Interviewer: Which surface of the target does the binder cover?

Designer: The target is a HipA N-terminal subdomain 1 domain-containing protein from Bacteroidota. The starting nanobody mainly covers the helical stretch near its N-terminus, where leucines and a phenylalanine lie among charged side chains. All structures and binding changes here come from computational prediction, not measurement.

Interviewer: The target sequence is: MINYLKQLFSKSEEPHADVEVLLPKGENATFELRVDKLVIGTLHCENGVWEFKYTEDFKKNGGNYNHIAGFSNLNKVYTNDSLWPFFQTRIPGLKQPAVKEILKKEHINESNELELLKRFGKKTISNPYELELV

The starting nanobody is: QVQLVESGGGSVQAGGSLRLSCAASGSTFRLFSMGWYRQAPGKQRELVAAISPFGITEYADFVKGRFTISRDNAKNTVYLQMNSLKPEDTAVYYCKALRIIGGRGRGLEQYWGQGTQVTVSS

Modelled complex:
């Protein structure tokens, strides 16, 4: 943990760097937002900062689908310090006894949006979109 | 692509101060860790300071509290405040943007600026 940035920048200068060794699990991930076989967009998190953007495939081939609420501009790269409401709805209420038991058993920090999204975020009954960790 | 443009370099006398700026193009600036490097003639390029997307900072040992890295995500800009400058700080200073692309087959996305000259005379 100490000197993480120094190690990251040092590894970036090496031709065969394995950067996965340097990062704590759960600090960095990319998800694909999908409906059926169409990838609508990508959701990326790095060190608690979130990015969402639509795929080129969706821009070309997604004319029969509504834009996602809160993401009306197909060409914009959206960034935020926390998950947008569209994605937040995939995380169950954290005070539910069954959810608390999962958090305790799997050592998931309830303040860590990325870990919560990885564990709970794939499907929701609220919409047909799936969020696949890639 | 991200383009990085440094500014704020120049000549100062020892003991003086300079503030370097690195302006980034592109909407993904918030996702990048940012670093300042320097390269003196005949020497290898070396990391001076780095800052994470959330503002966690790290410094090379030779900085010894004289420099401060900061970022303004609203302006897509990273800064290096350099105080108590010494002749050995004379170098070209480069800005670097770096992030890990997640998922299977993780990789690095990185970009360099063109550099700005800092000259410290005795």
């Amino acid at each position: 943990m100490i000197n993480y940035l120094k190690q990251l920048f040092s590894k970036s200068e090496e031709p065969h760097a394995d950067v996965e060794v340097l990062l704590p699990k759960g600090e960095n991930a990319t998800f694909e937002l999908r409906v059926d076989k169409l990838v609508i967009g990508t959701l990326h998190c790095e060190n608690g900062v979130w990015e969402f953007k639509y795929t080129e495939d969706f821009k070309k081939n997604g004319g029969n689908y509504n834009h996602i609420a809160g993401f009306s501009n197909l060409n914009k790269v959206y960034t935020n310090d926390s998950l947008w409401p569209f994605f937040q709805t995939r995380i169950p209420g954290l005070k539910q006894p069954a959810v608390k038991e999962i958090l305790k058993k799997e050592h998931i920090n309830e303040s860590n949006e990325l870990e919560l999204l990885k564990r709970f975020g794939k499907k929701t009954i609220s919409n047909p979109y799936e969020l696949e960790l890639v | 692509q991200v383009q990085l443009v440094e500014s704020g370099g120049g000549s100062v006398q020892a003991g003086g101060s300079l503030r370097l700026s690195c302006a980034a193009s592109g909407s993904t600036f918030r996702l990048f860790s940012m670093g300042w490097y320097r390269q003196a003639p005949g020497k290898q390029r070396e990391l001076v300071a780095a800052i994470s997307p959330f503002g966690i900072t790290e410094y090379a040992d030779f900085v010894k509290g004289r420099f401060t890295i900061s970022r303004d995500n609203a302006k897509n800009t990273v800064y290096l405040q350099m105080n108590s400058l010494k002749p050995e700080d004379t170098a070209v200073y480069y800005c670097k943007a770096l992030r890990i692309i997640g998922g299977r087959g993780r990789g690095l996305e990185q970009y360099w600026g063109q550099g700005t000259q800092v000259t410290v005379s005795s």

Numbering runs sequentially along each chain, without an antibody scheme, and each mutant is compared with the incumbent, the best design so far. What does Gly35 to Tyr do in the binder's CDR1?

Designer: Gly35 only grazes the target's Phe9. The mutant underperforms in silico and has no reliable pose. Neighbouring binder residues already enclose Phe9, so a tyrosine ring probably crowds the space it occupies.

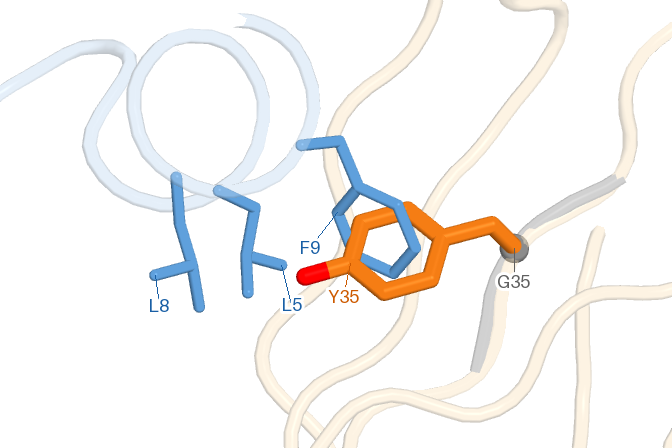
Gly35 to Tyr is overlaid on the earlier pose, with the old residue gray, the new one orange and target Leu5, Leu8 and Phe9 blue. Throughout, dashed lines are the polar contacts of just the one model drawn; the text goes by what most predictions agree on, which may be fewer bonds.

Interviewer: What about Ser33 to Ala, Leu98 to Tyr and Leu108 to Val together?

Designer: Ser33 in CDR1 touches target Phe9. In CDR3, Leu98 rests against target Leu8, Phe9 and Ser12, and Leu108 against Ser12 and Val19. Predicted binding is reduced, and the binder's placement becomes uncertain. Tyrosine may be too bulky against the helix, but the two shortened side chains could also matter.

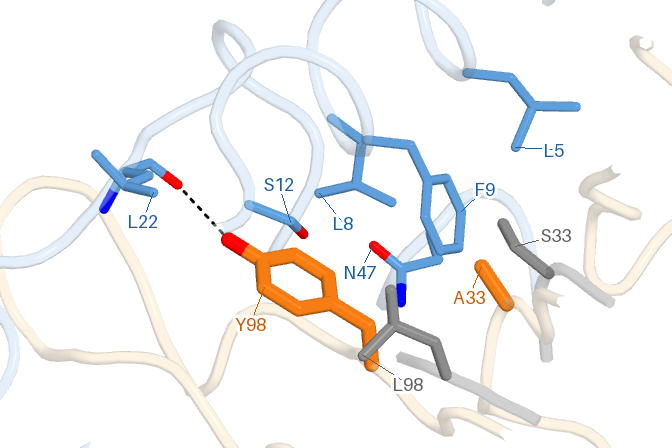
Leu98 to Tyr and Ser33 to Ala are shown with target residues including Leu8, Phe9 and Ser12.

Interviewer: And Leu98 to Glu alone?

Designer: That replaces the same leucine lying on target Leu8, Phe9 and Ser12. This mutant underperforms in silico, with no dependable pose. The likely cost is burying a negative charge against hydrophobic side chains, which cannot replace the water it gives up.

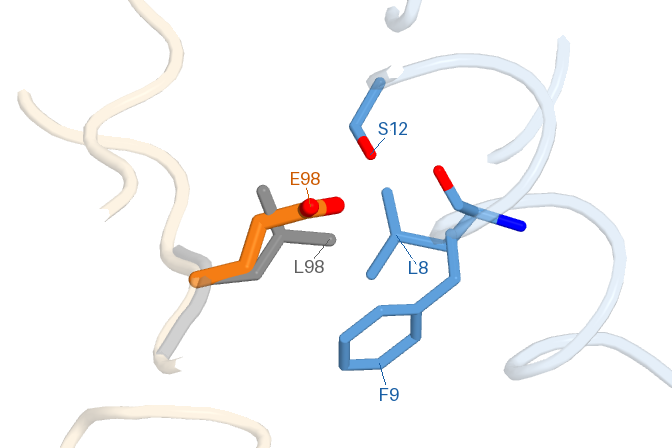
Leu98 to Glu is overlaid on the earlier pose beside target Leu8, Phe9 and Ser12.

Interviewer: Further along CDR3, how does Gly102 to Thr fare?

Designer: Gly102 has only glancing contact with target Asn28 and Val134. Predicted binding is essentially unchanged, so the mutation is not kept. The pose shifts, Thr102 meets target Leu23 and hydrogen-bonds to the backbone of Val134, and binder Ile100 reaches target Leu22. These extra contacts bring no evident benefit.

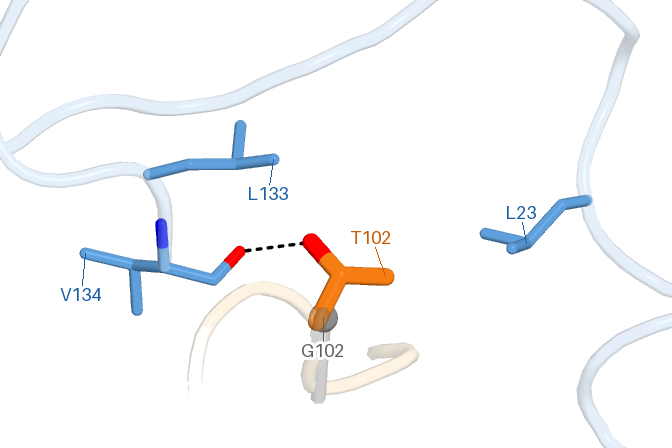
Gly102 to Thr appears in the new pose with target Leu23, Leu133 and Val134.

Interviewer: What happens with Phe54 to Val in CDR2?

Designer: Phe54 just brushes target Val49. The mutant is about level with the incumbent in silico and is set aside. Valine similarly skims target Asn47, which suggests that neither side chain contributes much in this pose.

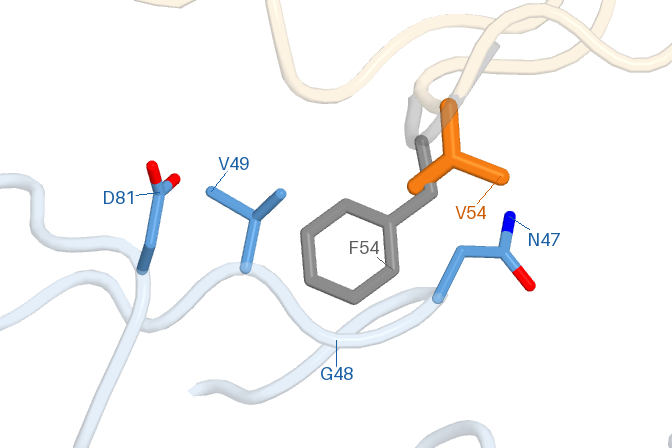
Phe54 to Val is shown near target Asn47, Gly48, Val49 and Asp81.

Interviewer: Suppose Leu98 to Tyr comes with Ile100 to Gly and Leu108 to Ile?

Designer: The two leucines cover target Leu8, Phe9, Ser12 and Val19 between them, while Ile100 contacts target Leu8, Val19, Leu23 and Asn28. Predicted binding is reduced, and no convincing pose emerges. Glycine removes a hydrophobic side chain and may loosen the loop, though its effect cannot be separated from the other two mutations.

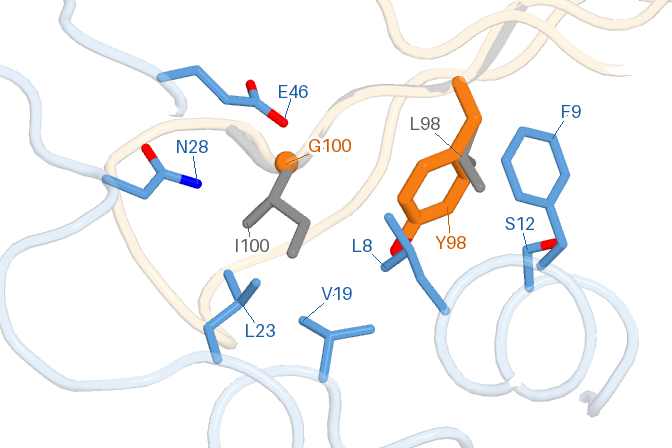
Ile100 to Gly and Leu98 to Tyr are overlaid on the earlier pose near target Leu8, Phe9, Val19 and Leu23.

Interviewer: How about Thr28 to Arg in CDR1?

Designer: Thr28 has no consistent contact with the target. Predicted binding stays about the same, and threonine remains. Although the pose shifts, arginine finds no lasting partner either, presumably because this position lies outside the interface.

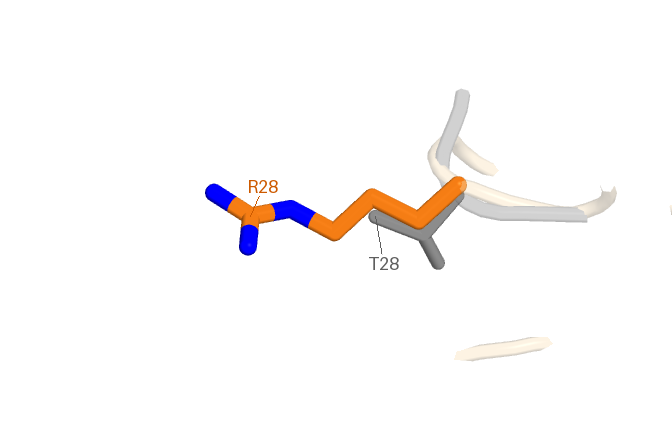
Thr28 to Arg appears in the new pose, with no target residue close enough to draw.

Interviewer: And Met34 to Ile, in the same loop?

Designer: Met34 makes marginal contact with target Phe9. The swap is neutral in silico and is not carried forward. Isoleucine is equally marginal there, so the interface probably senses little difference.

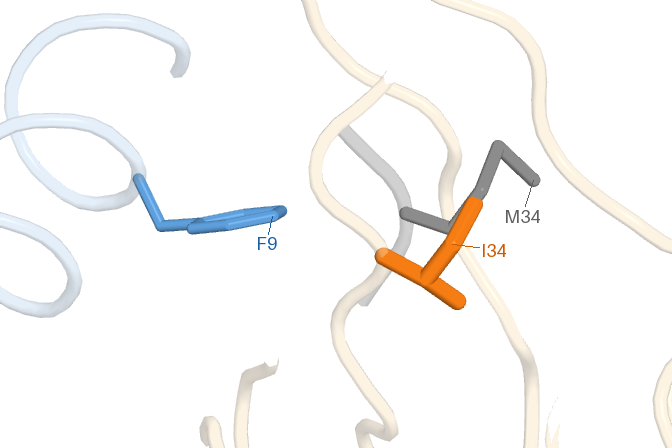
Met34 to Ile is shown with target Phe9.

Interviewer: What does Ser52 to Val do?

Designer: Ser52 in CDR2 sits against target Leu5. The mutant underperforms in silico and cannot be placed reliably. Valine might seem a natural partner for leucine, but its branched side chain may not fit where serine does.

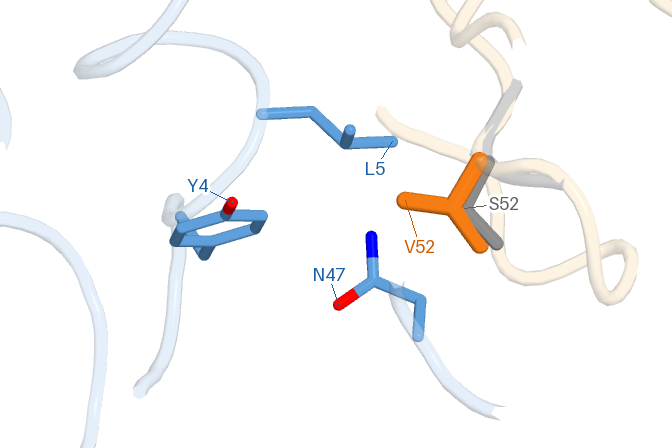
Ser52 to Val is overlaid on the earlier pose near target Tyr4, Leu5 and Asn47.

Interviewer: What comes of combining Phe54 to Arg, Leu98 to Trp and Leu108 to Ile?

Designer: Phe54 lightly touches target Val49, Leu98 lies on target Leu8, Phe9 and Ser12, and Leu108 on Ser12 and Val19. Predicted binding is reduced, with the pose unresolved. I suspect the large tryptophan, since every mutant replacing Leu98 loses ground, but this combination does not isolate it.

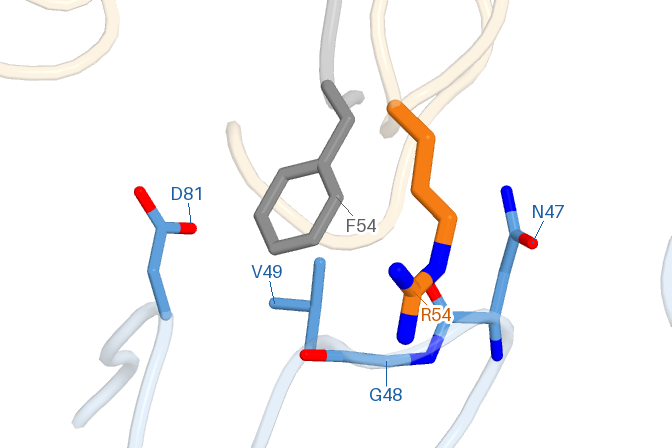
Phe54 to Arg is shown near target Asn47, Gly48, Val49 and Asp81.

Interviewer: How about Arg30 to Tyr, Ser33 to Lys and Arg106 to Lys?

Designer: In CDR1, Arg30 has no stable partner and Ser33 touches target Phe9. Arg106 in CDR3 forms a salt bridge with target Glu20. This mutant outperforms the incumbent in silico, and all three mutations are carried forward.

The pose shifts. Tyr30 rests on target Pro85, while Lys33 lies along target Leu5, Leu8 and Phe9 and forms a salt bridge with Asp81. Lys106 keeps the bridge to Glu20. Binder Leu31 also gains contact with target Asn80 and Trp84, and binder Tyr37 hydrogen-bonds to the backbone of target Phe9. Lysine plausibly suits position 33 because its hydrocarbon stem can cross the hydrophobic patch and deliver a charge beyond it, though no single mutation can take the credit.

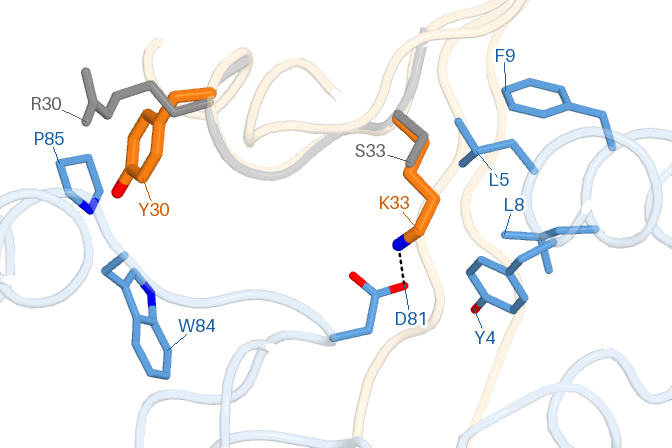
Ser33 to Lys and Arg30 to Tyr appear in the new pose with target residues including Leu5, Phe9, Asp81 and Pro85.

Interviewer: From there, what about Ser52 to Arg, Arg99 to His and Gly102 to Trp?

Designer: Ser52 adjoins target Leu5. In this incumbent, Arg99 in CDR3 hydrogen-bonds to target Asn80, and Gly102 skims target Val49 and Thr79. Predicted binding is sharply reduced, leaving no trustworthy pose. Two small residues become very large and a hydrogen-bonding side chain is shortened, so crowding, a lost bond or both could be responsible.

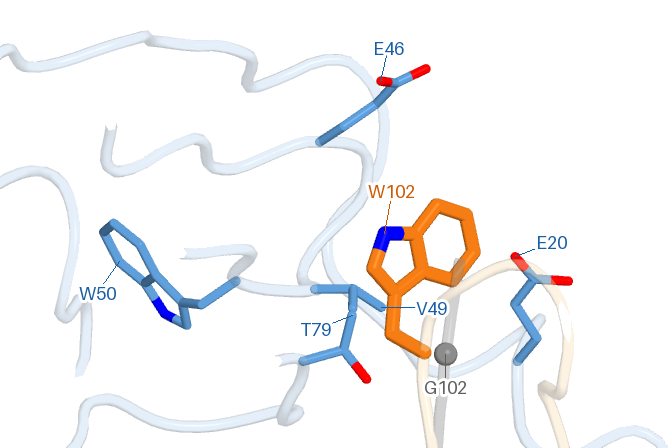
Gly102 to Trp is overlaid on the earlier pose near target Glu20, Glu46, Val49, Trp50 and Thr79.

Interviewer: And Phe54 to His, Tyr59 to Glu and Gln110 to Ser?

Designer: Phe54 now lies against target Gln88, Ile91 and Glu113. Tyr59 in CDR2 bonds through its backbone to target Lys6, and Gln110 in CDR3 grazes target Ser12. Predicted binding is effectively unchanged, so the incumbent stays.

His54 touches and hydrogen-bonds to target Gln88 and Glu113, Glu59 keeps the backbone bond, and Ser110 has no persistent contact. The new polar bonds may simply offset lost hydrophobic packing, and a backbone bond need not depend on the side chain.

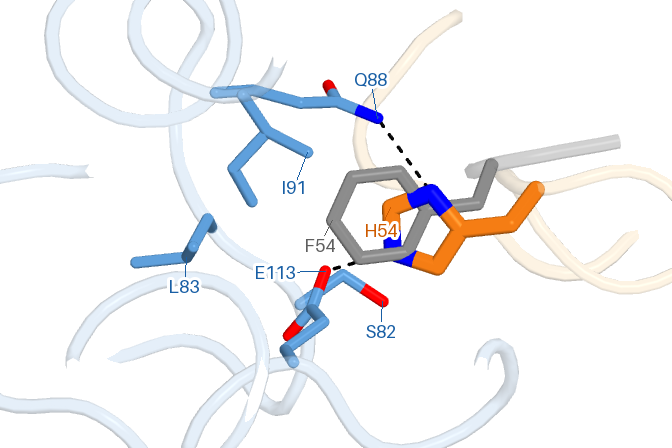
Phe54 to His is shown with target residues including Gln88, Ile91 and Glu113.

Interviewer: What does Lys106 to Tyr do?

Designer: Lys106 lies against target Glu20 and forms a salt bridge with it. The mutant outperforms the incumbent by a wide margin in silico and replaces it.

Tyr106 gives up the salt bridge but still touches target Glu20, adds packing against Leu23 and Val49, and hydrogen-bonds to Asn47 and the backbone of Glu46. Elsewhere, the backbones of binder Leu31 and Gly102 bond to target Asn80 and Thr79 respectively. Binder Ile101 also meets Thr79, while Ile100 loses target Leu23.

The gain belongs to this one mutation. Tyrosine probably works because its ring covers hydrophobic surface while its hydroxyl can reach polar partners, which may settle the rest of CDR3.

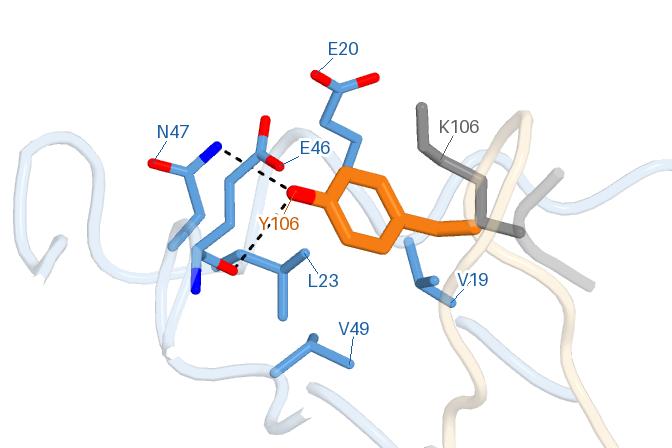
Lys106 to Tyr is shown with target Val19, Glu20, Leu23, Glu46, Asn47 and Val49.

Interviewer: How do Tyr30 to Gln, Arg99 to Trp and Tyr106 to Phe fare together?

Designer: Tyr30 rests on target Pro85, and Arg99 bonds to target Asn80 and the backbone of Thr79. Tyr106 has the packing and hydrogen bonds just described. Predicted binding is greatly reduced, with no credible pose. Phenylalanine lacks the hydroxyl, tryptophan cannot reproduce arginine's bonding, and glutamine removes a ring from the proline. Any of these might contribute.

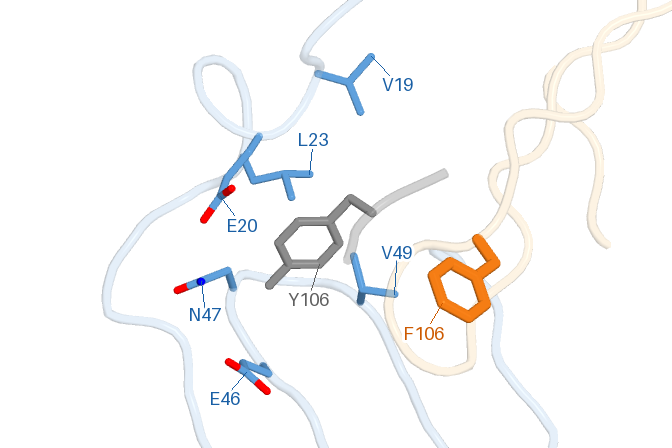
Tyr106 to Phe is overlaid on the earlier pose near target Glu20, Leu23, Glu46, Asn47 and Val49.

Interviewer: What about Gly35 to Leu?

Designer: Gly35 still makes only faint contact with target Phe9. The mutant underperforms badly in silico, and its placement is uncertain. With both an aromatic and an aliphatic replacement faring poorly, lack of room is the simplest inference.

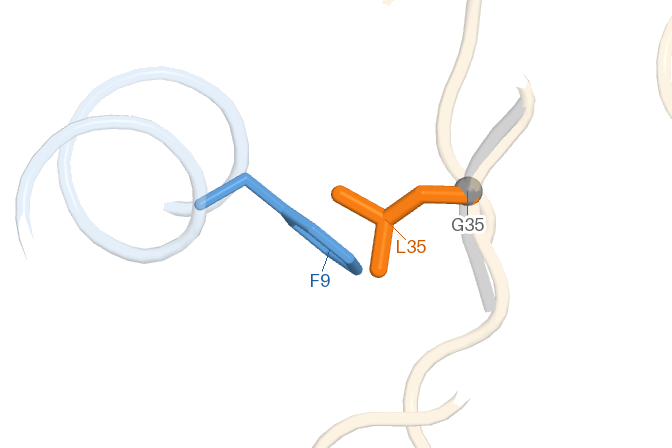
Gly35 to Leu is overlaid on the earlier pose beside target Phe9.

Interviewer: And Ile51 to Leu, Arg99 to His and Ile100 to Met?

Designer: Ile51 in CDR2 brushes target Leu5, and Arg99 bonds to target Thr79 and Asn80. Ile100 contacts target Leu8, Val19 and Asp81, and its backbone hydrogen-bonds to Asp81. Predicted binding is reduced steeply, without a dependable pose. Histidine may fall short of arginine's partners, and flexible methionine may support the loop less well. Every mutant replacing Arg99 does far worse, but each carries other mutations too.

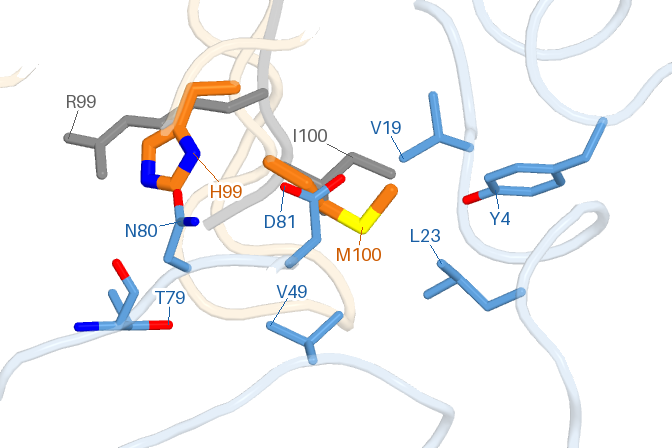
Ile100 to Met and Arg99 to His are overlaid on the earlier pose near target Val19, Thr79, Asn80 and Asp81.

Interviewer: Which design is best overall?

Designer: The one carrying Arg30 to Tyr, Ser33 to Lys and Arg106 to Tyr, the last by way of lysine. It far outperforms the starting nanobody in silico, although confidence in its predicted interface is moderate.

Its sequence is: QVQLVESGGGSVQAGGSLRLSCAASGSTFYLFKMGWYRQAPGKQRELVAAISPFGITEYADFVKGRFTISRDNAKNTVYLQMNSLKPEDTAVYYCKALRIIGGRGYGLEQYWGQGTQVTVSS

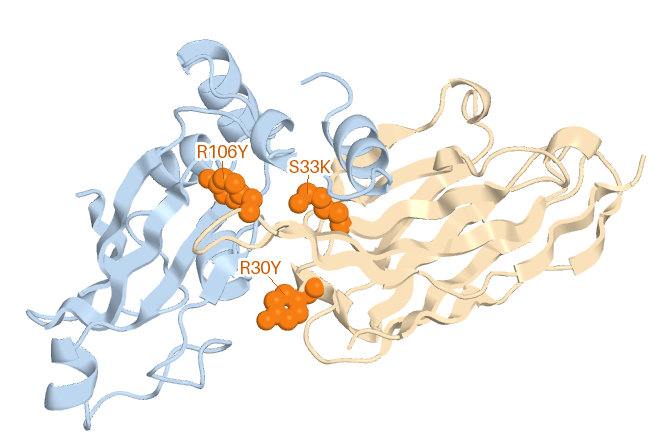
The final complex shows the target in pale blue and the binder in pale orange, with side chains that differ from the start as orange spheres.

Interviewer: So what does this target want from a binder?

Designer: The predictions favor a close hydrophobic fit around target Leu5, Leu8 and Phe9, supplied by binder Tyr37, Leu47, Ala50, Leu98 and Ile100, with Leu108 on nearby target Val19. Polar contacts border that patch: binder Glu58 bonds to the backbone at the start of the helix, while Asp61, Lys96 and Tyr37 pair with target Lys6, Ser12 and Glu13 respectively. Those polar roles rest on the modelled structure alone.

Beyond that helix, the clearest preference is tyrosine at binder position 106, combining ring packing with hydrogen bonds. With less certainty about each individually, the predictions also favor a long, positive side chain at 33 reaching target Asp81, an aromatic ring at 30 against target Pro85, and arginine at 99 bonding to target Thr79 and Asn80.

Binder positions 28, 34 and 54 tolerate the replacements tried, without benefit. The predictions favor keeping glycine at 35, serine at 52 and leucine at 98, and avoiding added bulk or a buried negative charge where those residues meet the target's hydrophobic helix face.